The target is a bacterial ABM domain-containing protein.

Target sequence: MAIKVLIKRRIPEGFIDPRFSSLIQKLRLMAAVREGYISGETLKRVDQPREYLVISTWRNADAWNAWRTCPERNEIQDQIDAMLGTQTEYGVYEHP

Starting minibinder sequence: MSEEERRFNRKFADFLLNARDYMADKNAEAAAALAAAAGIVKAGRLDESVEFLKEIYKEIDHPDFKIFVEAGVELYERFKRRMAQ

Computed backbone of the complex, before any changes:
């Protein structure tokens, strides 16, 4: 059964780092070819414009967990978290 | 061509174009190759696009480009196995 993974990131005020965009793009490209990946979209929160939400859809939780624990993924994600100074927040959801 | 093949070709072309956008300010030759491969698959010539990518893989020595070509080939191979079932 398909699941939704909500990924929340907050950009610090005044943040500028050209590598950030490249790392996000690379992460998205790597996710897109993973077994069980279905789709993803990026949204910016209207009332908190430095907060971004990625809604991703995966075939099942096992596919997400395999990606979430992938060393190559986490190497990139750790760099992103270090740049932003905060940890990325994750929520895994299924249809009721 | 089947609906499933059309759906895969759109997905594959989108992947190649996103990889092209990544490479655009890093390696112009790689970006051009990815765009060309996307054009080939958009024309319905999936197998030819993959063979083109495999040839250019040998010519362009950029690690991220090689990762993206390898990933694209793996995606293609999984699709072909699924269609053969």
């Amino acid at each position: 059964m398909a699941i939704k993974v909500l990924i929340k990131r907050r950009i610090p005020e005044g943040f500028i780092d050209p590598r950030f965009s490249s790392l996000i793009q690379k992460l998205r490209l790597m996710a897109a070819v993973r077994e069980g990946y279905i789709s993803g979209e990026t949204l910016k929160r209207v009332d908190q414009p430095r907060e971004y939400l990625v809604i991703s859809t995966w075939r099942n939780a096992d596919a997400w967990n395999a990606w979430r624990t992938c060393p190559e993924r986490n190497e990139i994600q750790d760099q992103i978290d270090a740049m932003l100074g905060t940890q990325t927040e994750y929520g895994v959801y299924e249809h009721p | 061509m089947s609906e499933e093949e059309r759906r895969f070709n759109r997905k594959f072309a989108d992947f190649l174009l996103n990889a092209r956008d990544y490479m655009a300010d890093k390696n112009a030759e790689a970006a051009a190759a990815l765009a060309a491969a996307a054009g080939i698959v958009k024309a319905g010539r999936l197998d030819e696009s993959v063979e083109f990518l495999k040839e250019i893989y040998k010519e362009i020595d950029h690690p991220d480009f090689k990762i993206f070509v390898e990933a694209g080939v793996e995606l293609y191979e999984r699709f072909k196995r699924r269609m053969a079932q």

All structures and binding effects described here are computed rather than measured.

Is the binder mutant with Ala19Ile and Tyr22Asp predicted to strengthen or weaken binding?

Prediction: It weakens binding greatly. In helix 1 of the starting design, which remains the baseline, Ala19 rests against target Leu29, and Tyr22 lies across target Ser22, Lys26 and Leu29. The mutant cannot be placed reliably on the target. Losing the aromatic ring or crowding position 19 could each be responsible.

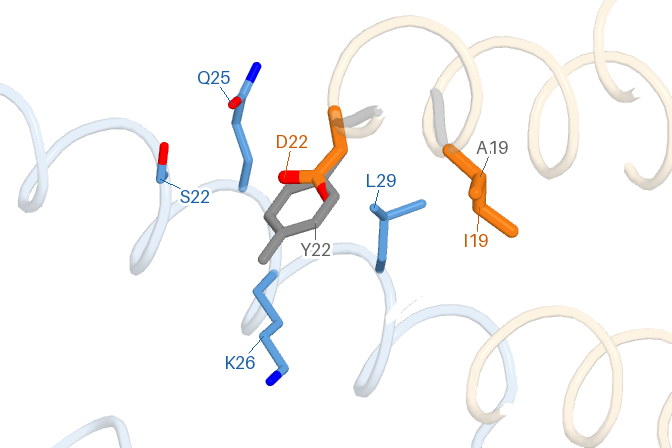
Tyr22Asp and Ala19Ile laid onto the baseline pose, with old side chains gray, new ones orange, and target Ser22, Gln25, Lys26 and Leu29 blue. The close-ups each come from a single predicted structure, whose polar contacts are dashed; the text follows the consensus of the predictions, so the two can differ.

What is the verdict on Asn18Tyr with Ala71Met: tighter, looser or the same binding?

Prediction: Much looser. Baseline Asn18, in helix 1, touches target Leu29, and Ala71, in helix 4, touches target Val33. Both replacements add bulk that may not fit, but the mutant has no dependable pose to show where the trouble lies.

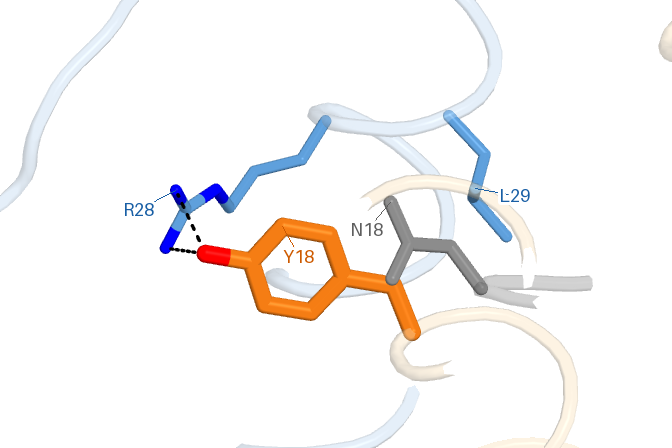
Asn18Tyr beside target Arg28 and Leu29.

Would the Arg78Phe mutant bind better or worse than the baseline?

Prediction: Far worse. From helix 4, Arg78 hydrogen-bonds to the backbone of target Val33 and lies against target Glu35, forming a salt bridge. Phenylalanine offers neither a positive charge nor a side-chain hydrogen-bond donor, which probably explains why no convincing complex emerges.

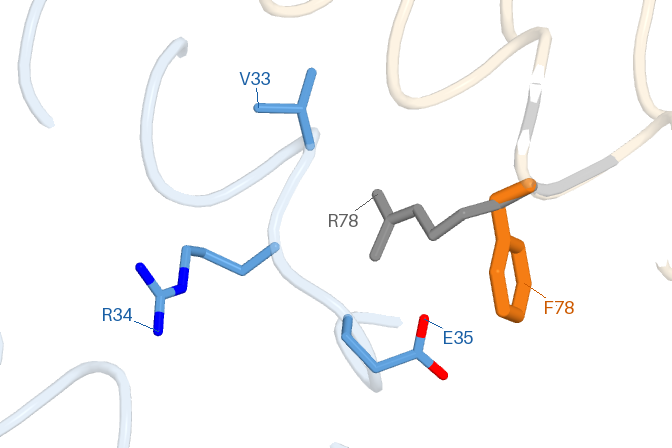
Arg78Phe laid onto the baseline pose, with target Val33, Arg34 and Glu35.

Does binding rise after Phe52Glu and Arg81Glu?

Prediction: No, it falls sharply. Neither Phe52 in helix 3 nor Arg81 in helix 4 touches the target consistently, so contacts do not explain why the mutant lacks a reliable pose. The new negative charges might disturb the binder's own fold.

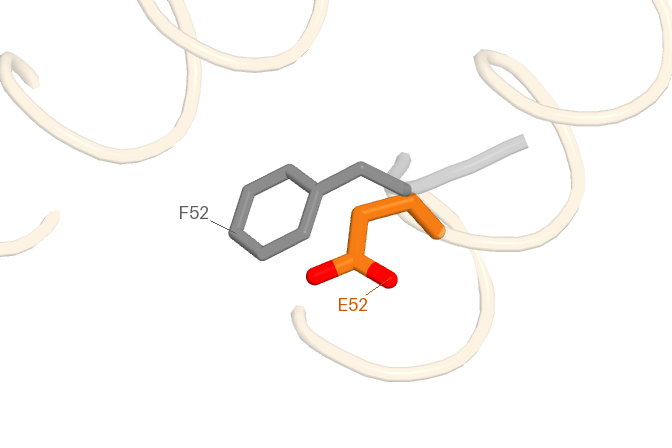
Phe52Glu, with no target residue near enough to draw.

Is the mutant with Phe15Trp and Ala71Leu expected to keep, gain or lose binding?

Prediction: Likely to gain a great deal. In helix 1, Trp15 keeps the phenylalanine's contacts with target Leu29 and Val33, and its ring NH allows a new hydrogen bond to the Leu29 backbone. Leu71 reaches target Met30 as well as the Val33 that alanine touched. Elsewhere, binder Tyr22 picks up target Gln25, and binder Leu75 meets target Val33. Fuller hydrophobic packing and the hydrogen bond plausibly both help. This mutant becomes the baseline.

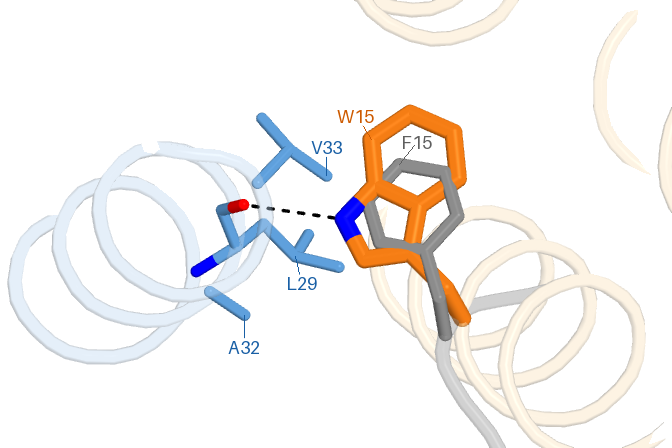
Phe15Trp beside target Leu29, Ala32 and Val33.

Do Leu71Ala and Ala84Ser make a better, worse or equivalent binder?

Prediction: A worse binder. Alanine at position 71 still touches target Val33 but no longer reaches Met30. Position 84, in helix 4, has no lasting target contact with either side chain, so the shortening at 71 is the likelier cause.

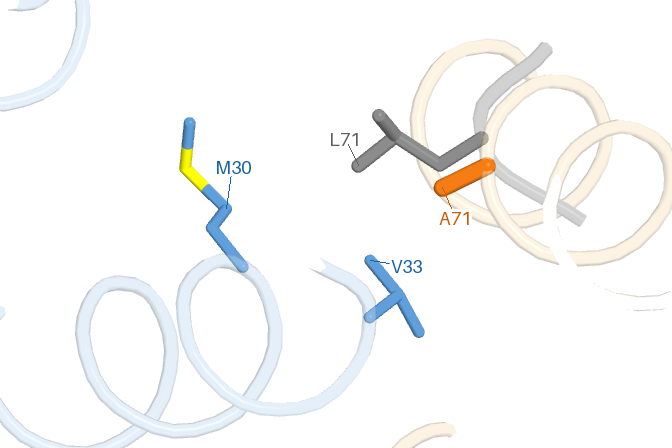
Leu71Ala beside target Met30 and Val33.

Is Ala19Trp predicted to strengthen or weaken binding?

Prediction: It weakens binding greatly. Trp19 touches target Leu29 as alanine did, but binder Trp15 loses both its hydrogen bond and its packing with that residue, and binder Leu71 loses target Met30. The large ring seems to displace more useful contacts.

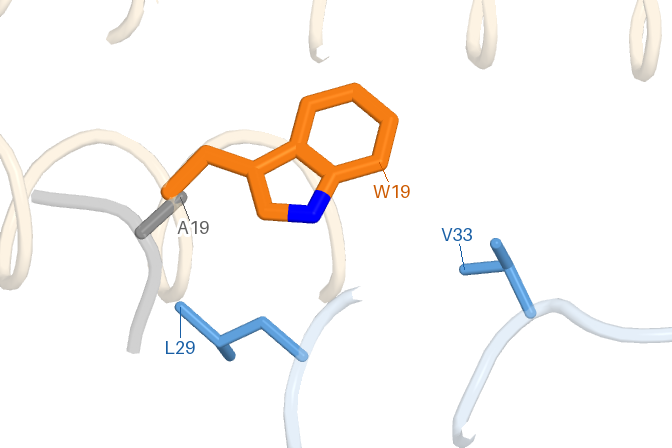
Ala19Trp beside target Leu29 and Val33.

With Asn18Ile and Arg78His, is binding tighter, looser or the same?

Prediction: Much looser. Baseline Asn18 only grazes target Leu29, while Arg78 bonds with target Val33 and Glu35. The mutant's placement is uncertain. Histidine, shorter and mostly uncharged, is probably a poor stand-in for arginine, though the isoleucine may also contribute.

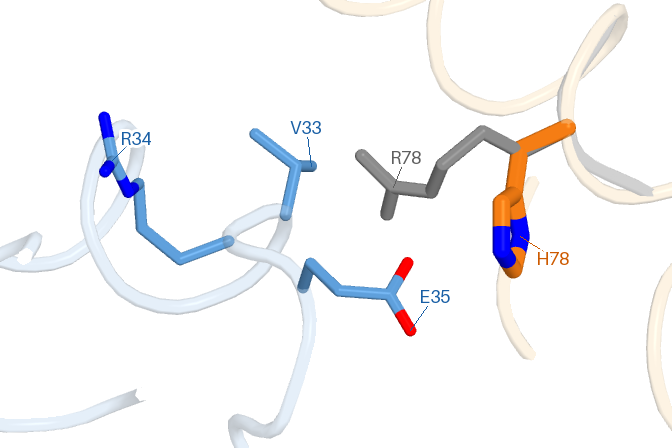
Arg78His laid onto the baseline pose, with target Val33, Arg34 and Glu35.

Would the Asn18Phe mutant bind better or worse than the baseline?

Prediction: Far worse. Where asparagine hardly reached target Leu29, phenylalanine lies against target Gln25, Arg28 and Leu29. However, binder Tyr22 loses target Gln25, and binder Leu75 loses target Val33. The ring may make its own contacts at the expense of the wider fit.

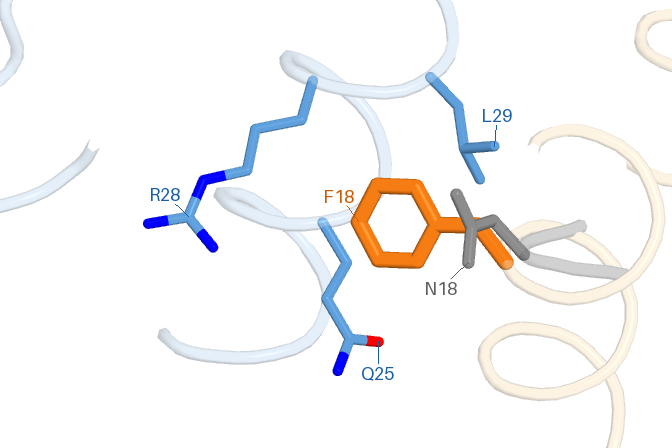
Asn18Phe beside target Gln25, Arg28 and Leu29.

Does binding rise after Asp64Gln?

Prediction: No, it falls steeply. Asp64, in helix 4, sits against target Lys26 and forms a salt bridge with it. Glutamine is polar but neutral, and the mutant finds no trustworthy pose, suggesting that the charge pairing matters.

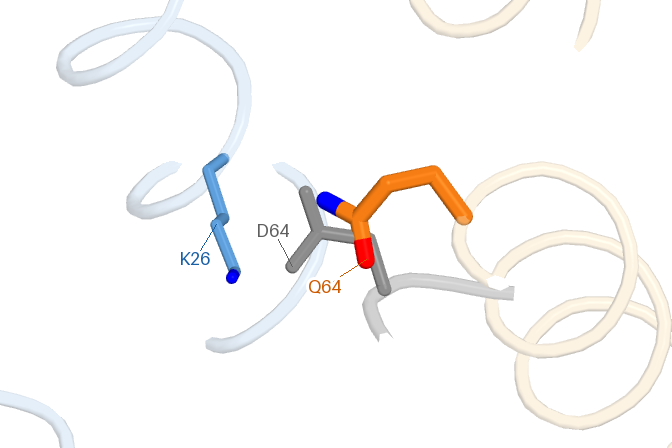
Asp64Gln beside target Lys26.

Is the mutant with Ile67Phe and Leu71Phe expected to keep, gain or lose binding?

Prediction: Likely to lose a great deal. On helix 4 of the baseline, Ile67 brushes target Lys26, and Leu71 fits against target Met30 and Val33. No reliable complex is modelled for the mutant. Two rigid rings a helical turn apart may crowd this face, although their effects cannot be separated.

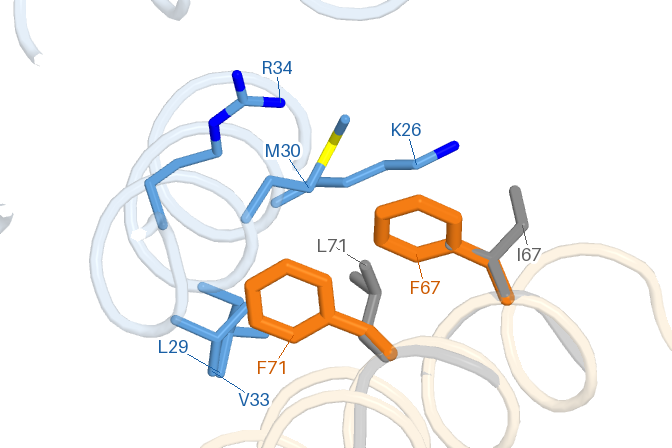
Leu71Phe and Ile67Phe laid onto the baseline pose, with target Lys26, Leu29, Met30, Val33 and Arg34.

Does Leu75Phe make a better, worse or equivalent binder?

Prediction: A better binder. Phe75, in helix 4, meets target Val33 as leucine did, while binder Leu71 gives up Val33 and keeps target Met30. The contacts alone do not explain the gain, but the broader ring may cover the valine more fully. Phe75 joins Trp15 and Leu71 in the baseline.

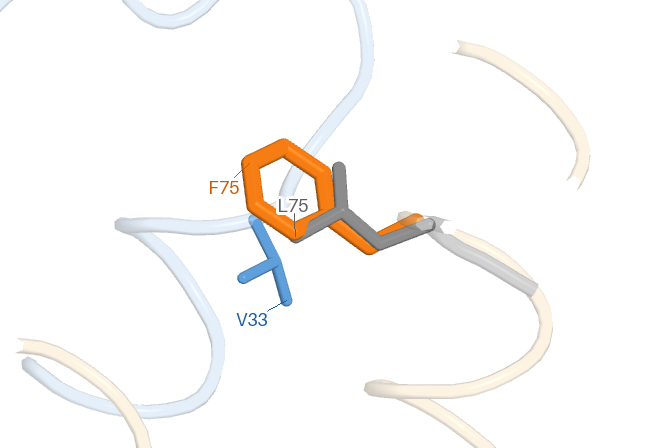
Leu75Phe beside target Val33.

Are Ile67Lys and Phe75Leu together predicted to strengthen or weaken binding?

Prediction: They weaken it greatly. The mutant, which has no dependable pose, gives up the ring against target Val33 and puts a positive charge where Ile67 skimmed target Lys26. Undoing the previous gain probably costs something, and repulsion between the lysines could add to it.

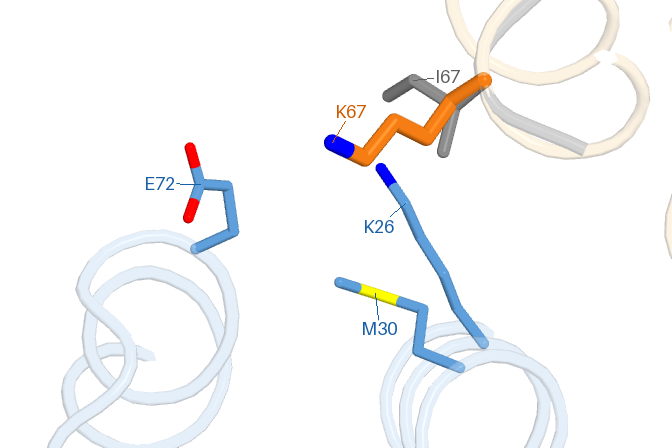
Ile67Lys laid onto the baseline pose, with target Lys26, Met30 and Glu72.

What is the verdict on Ile67Leu: tighter, looser or the same binding?

Prediction: About the same. Leu67 lightly touches target Lys26, as isoleucine did, and also grazes Met30, while binder Phe68 loses its contact with target Lys26. This marginal position appears to tolerate a similar hydrophobic side chain. The baseline keeps Ile67.

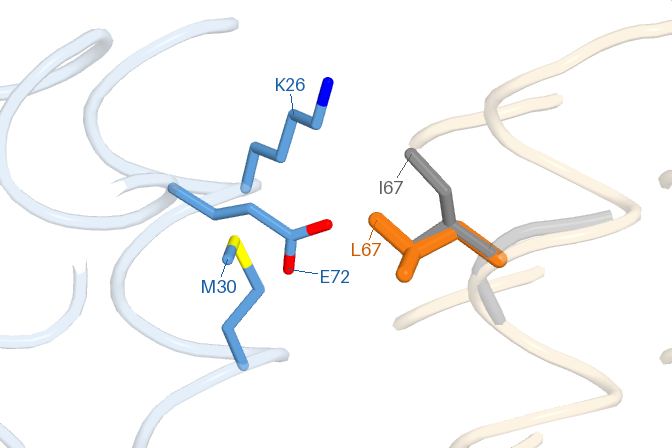
Ile67Leu beside target Lys26, Met30 and Glu72.

Would the mutant with Asp21Gln and Phe68Asn bind better or worse than the baseline?

Prediction: Far worse. Asp21, in helix 1, scarcely reaches target Gln25, whereas Phe68, in helix 4, presses against target Lys26 and Leu29. The mutant cannot be positioned with confidence. Trading that ring for a small polar group is the likelier cause, though it is not tested alone.

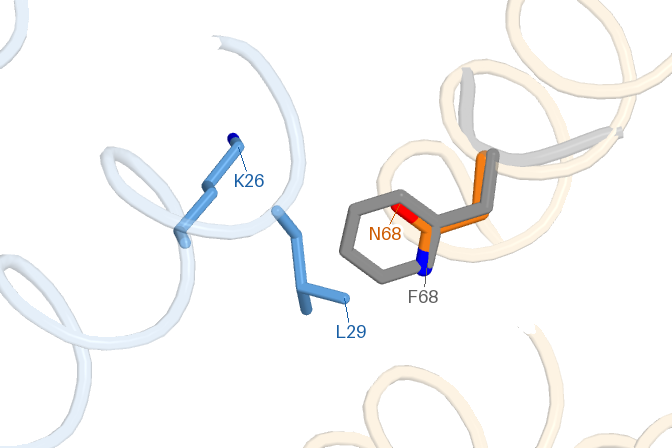
Phe68Asn laid onto the baseline pose, with target Lys26 and Leu29.

Does binding rise after Tyr22Glu and Leu71Arg?

Prediction: No, it falls a long way. Baseline Tyr22 spans target Ser22, Gln25, Lys26 and Leu29, and Leu71 rests on target Met30. Both replacements put charges where uncharged side chains pack, so either could account for the lack of a credible pose.

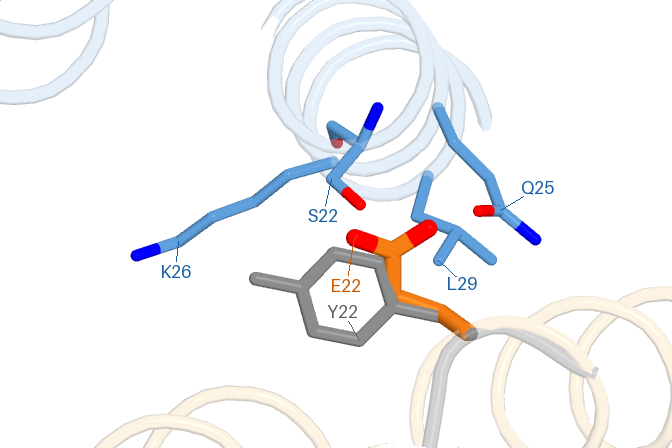
Tyr22Glu laid onto the baseline pose, with target Ser22, Gln25, Lys26 and Leu29.

Is the Phe68Trp mutant expected to keep, gain or lose binding?

Prediction: Likely to lose a great deal. The binder adopts a different pose, with Trp68 against target Leu29 and Val33, whereas phenylalanine lay against Lys26 and Leu29. The larger ring system probably does not fit the original space.

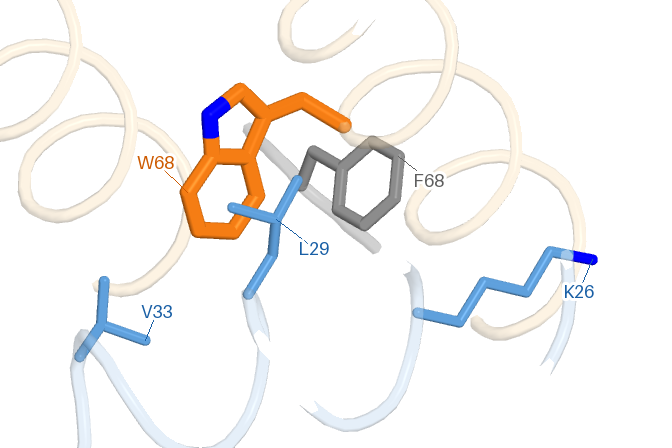
Phe68Trp beside target Lys26, Leu29 and Val33.

On the present baseline, does Arg78Phe make a better, worse or equivalent binder?

Prediction: A far worse binder. The hydrogen bond to target Val33 and the salt bridge with target Glu35 disappear, Phe78 finds no consistent partner, and the pose changes. Improved packing elsewhere apparently cannot make up for these polar interactions.

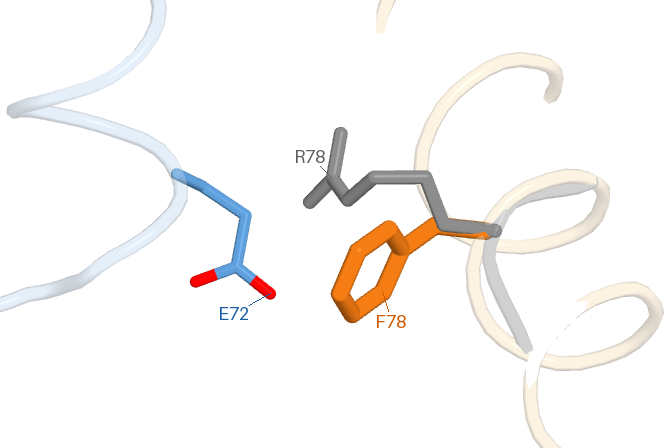
Arg78Phe with the old binder laid onto the new pose, beside target Glu72.

The best design overall carries Phe15Trp, Ala71Leu and Leu75Phe. It is predicted to bind far better than the starting design, and its interface is modelled with confidence.

Final sequence: MSEEERRFNRKFADWLLNARDYMADKNAEAAAALAAAAGIVKAGRLDESVEFLKEIYKEIDHPDFKIFVELGVEFYERFKRRMAQ

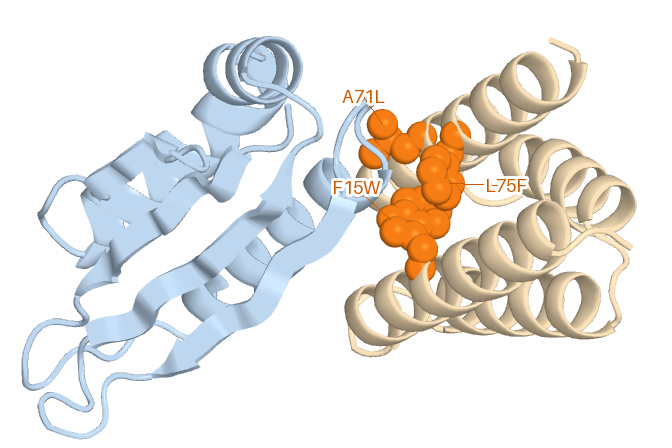
The whole final complex, with the target pale blue, the binder pale orange and the side chains that differ from the start as orange spheres.

The predictions favor a binder whose helices 1 and 4 cover the target's helical hydrophobic patch of Leu29, Met30 and Val33 with closely fitted side chains. On helix 1, that means tryptophan at 15, to pack and to hydrogen-bond with the target backbone, a small alanine at 19, and a broad tyrosine at 22. On helix 4, it means phenylalanine at 68 against target Lys26 and Leu29, leucine at 71 against Met30, and phenylalanine at 75 against Val33.

Around that patch, they favor complementary charges: binder Asp64 for target Lys26, and binder Arg78 for Glu35 in the target's loop and for the backbone of Val33. The binder's own Lys26, in a loop, hydrogen-bonds to target Ser22, though no mutant tests it.

The predictions argue against added bulk at binder positions 18, 19 and 68, and against removing the charge at 64 or 78. Less certainly, because the evidence comes from paired replacements, they disfavor charges at 22, 67 and 71, a small polar residue at 68, and glutamates at 52 and 81 together.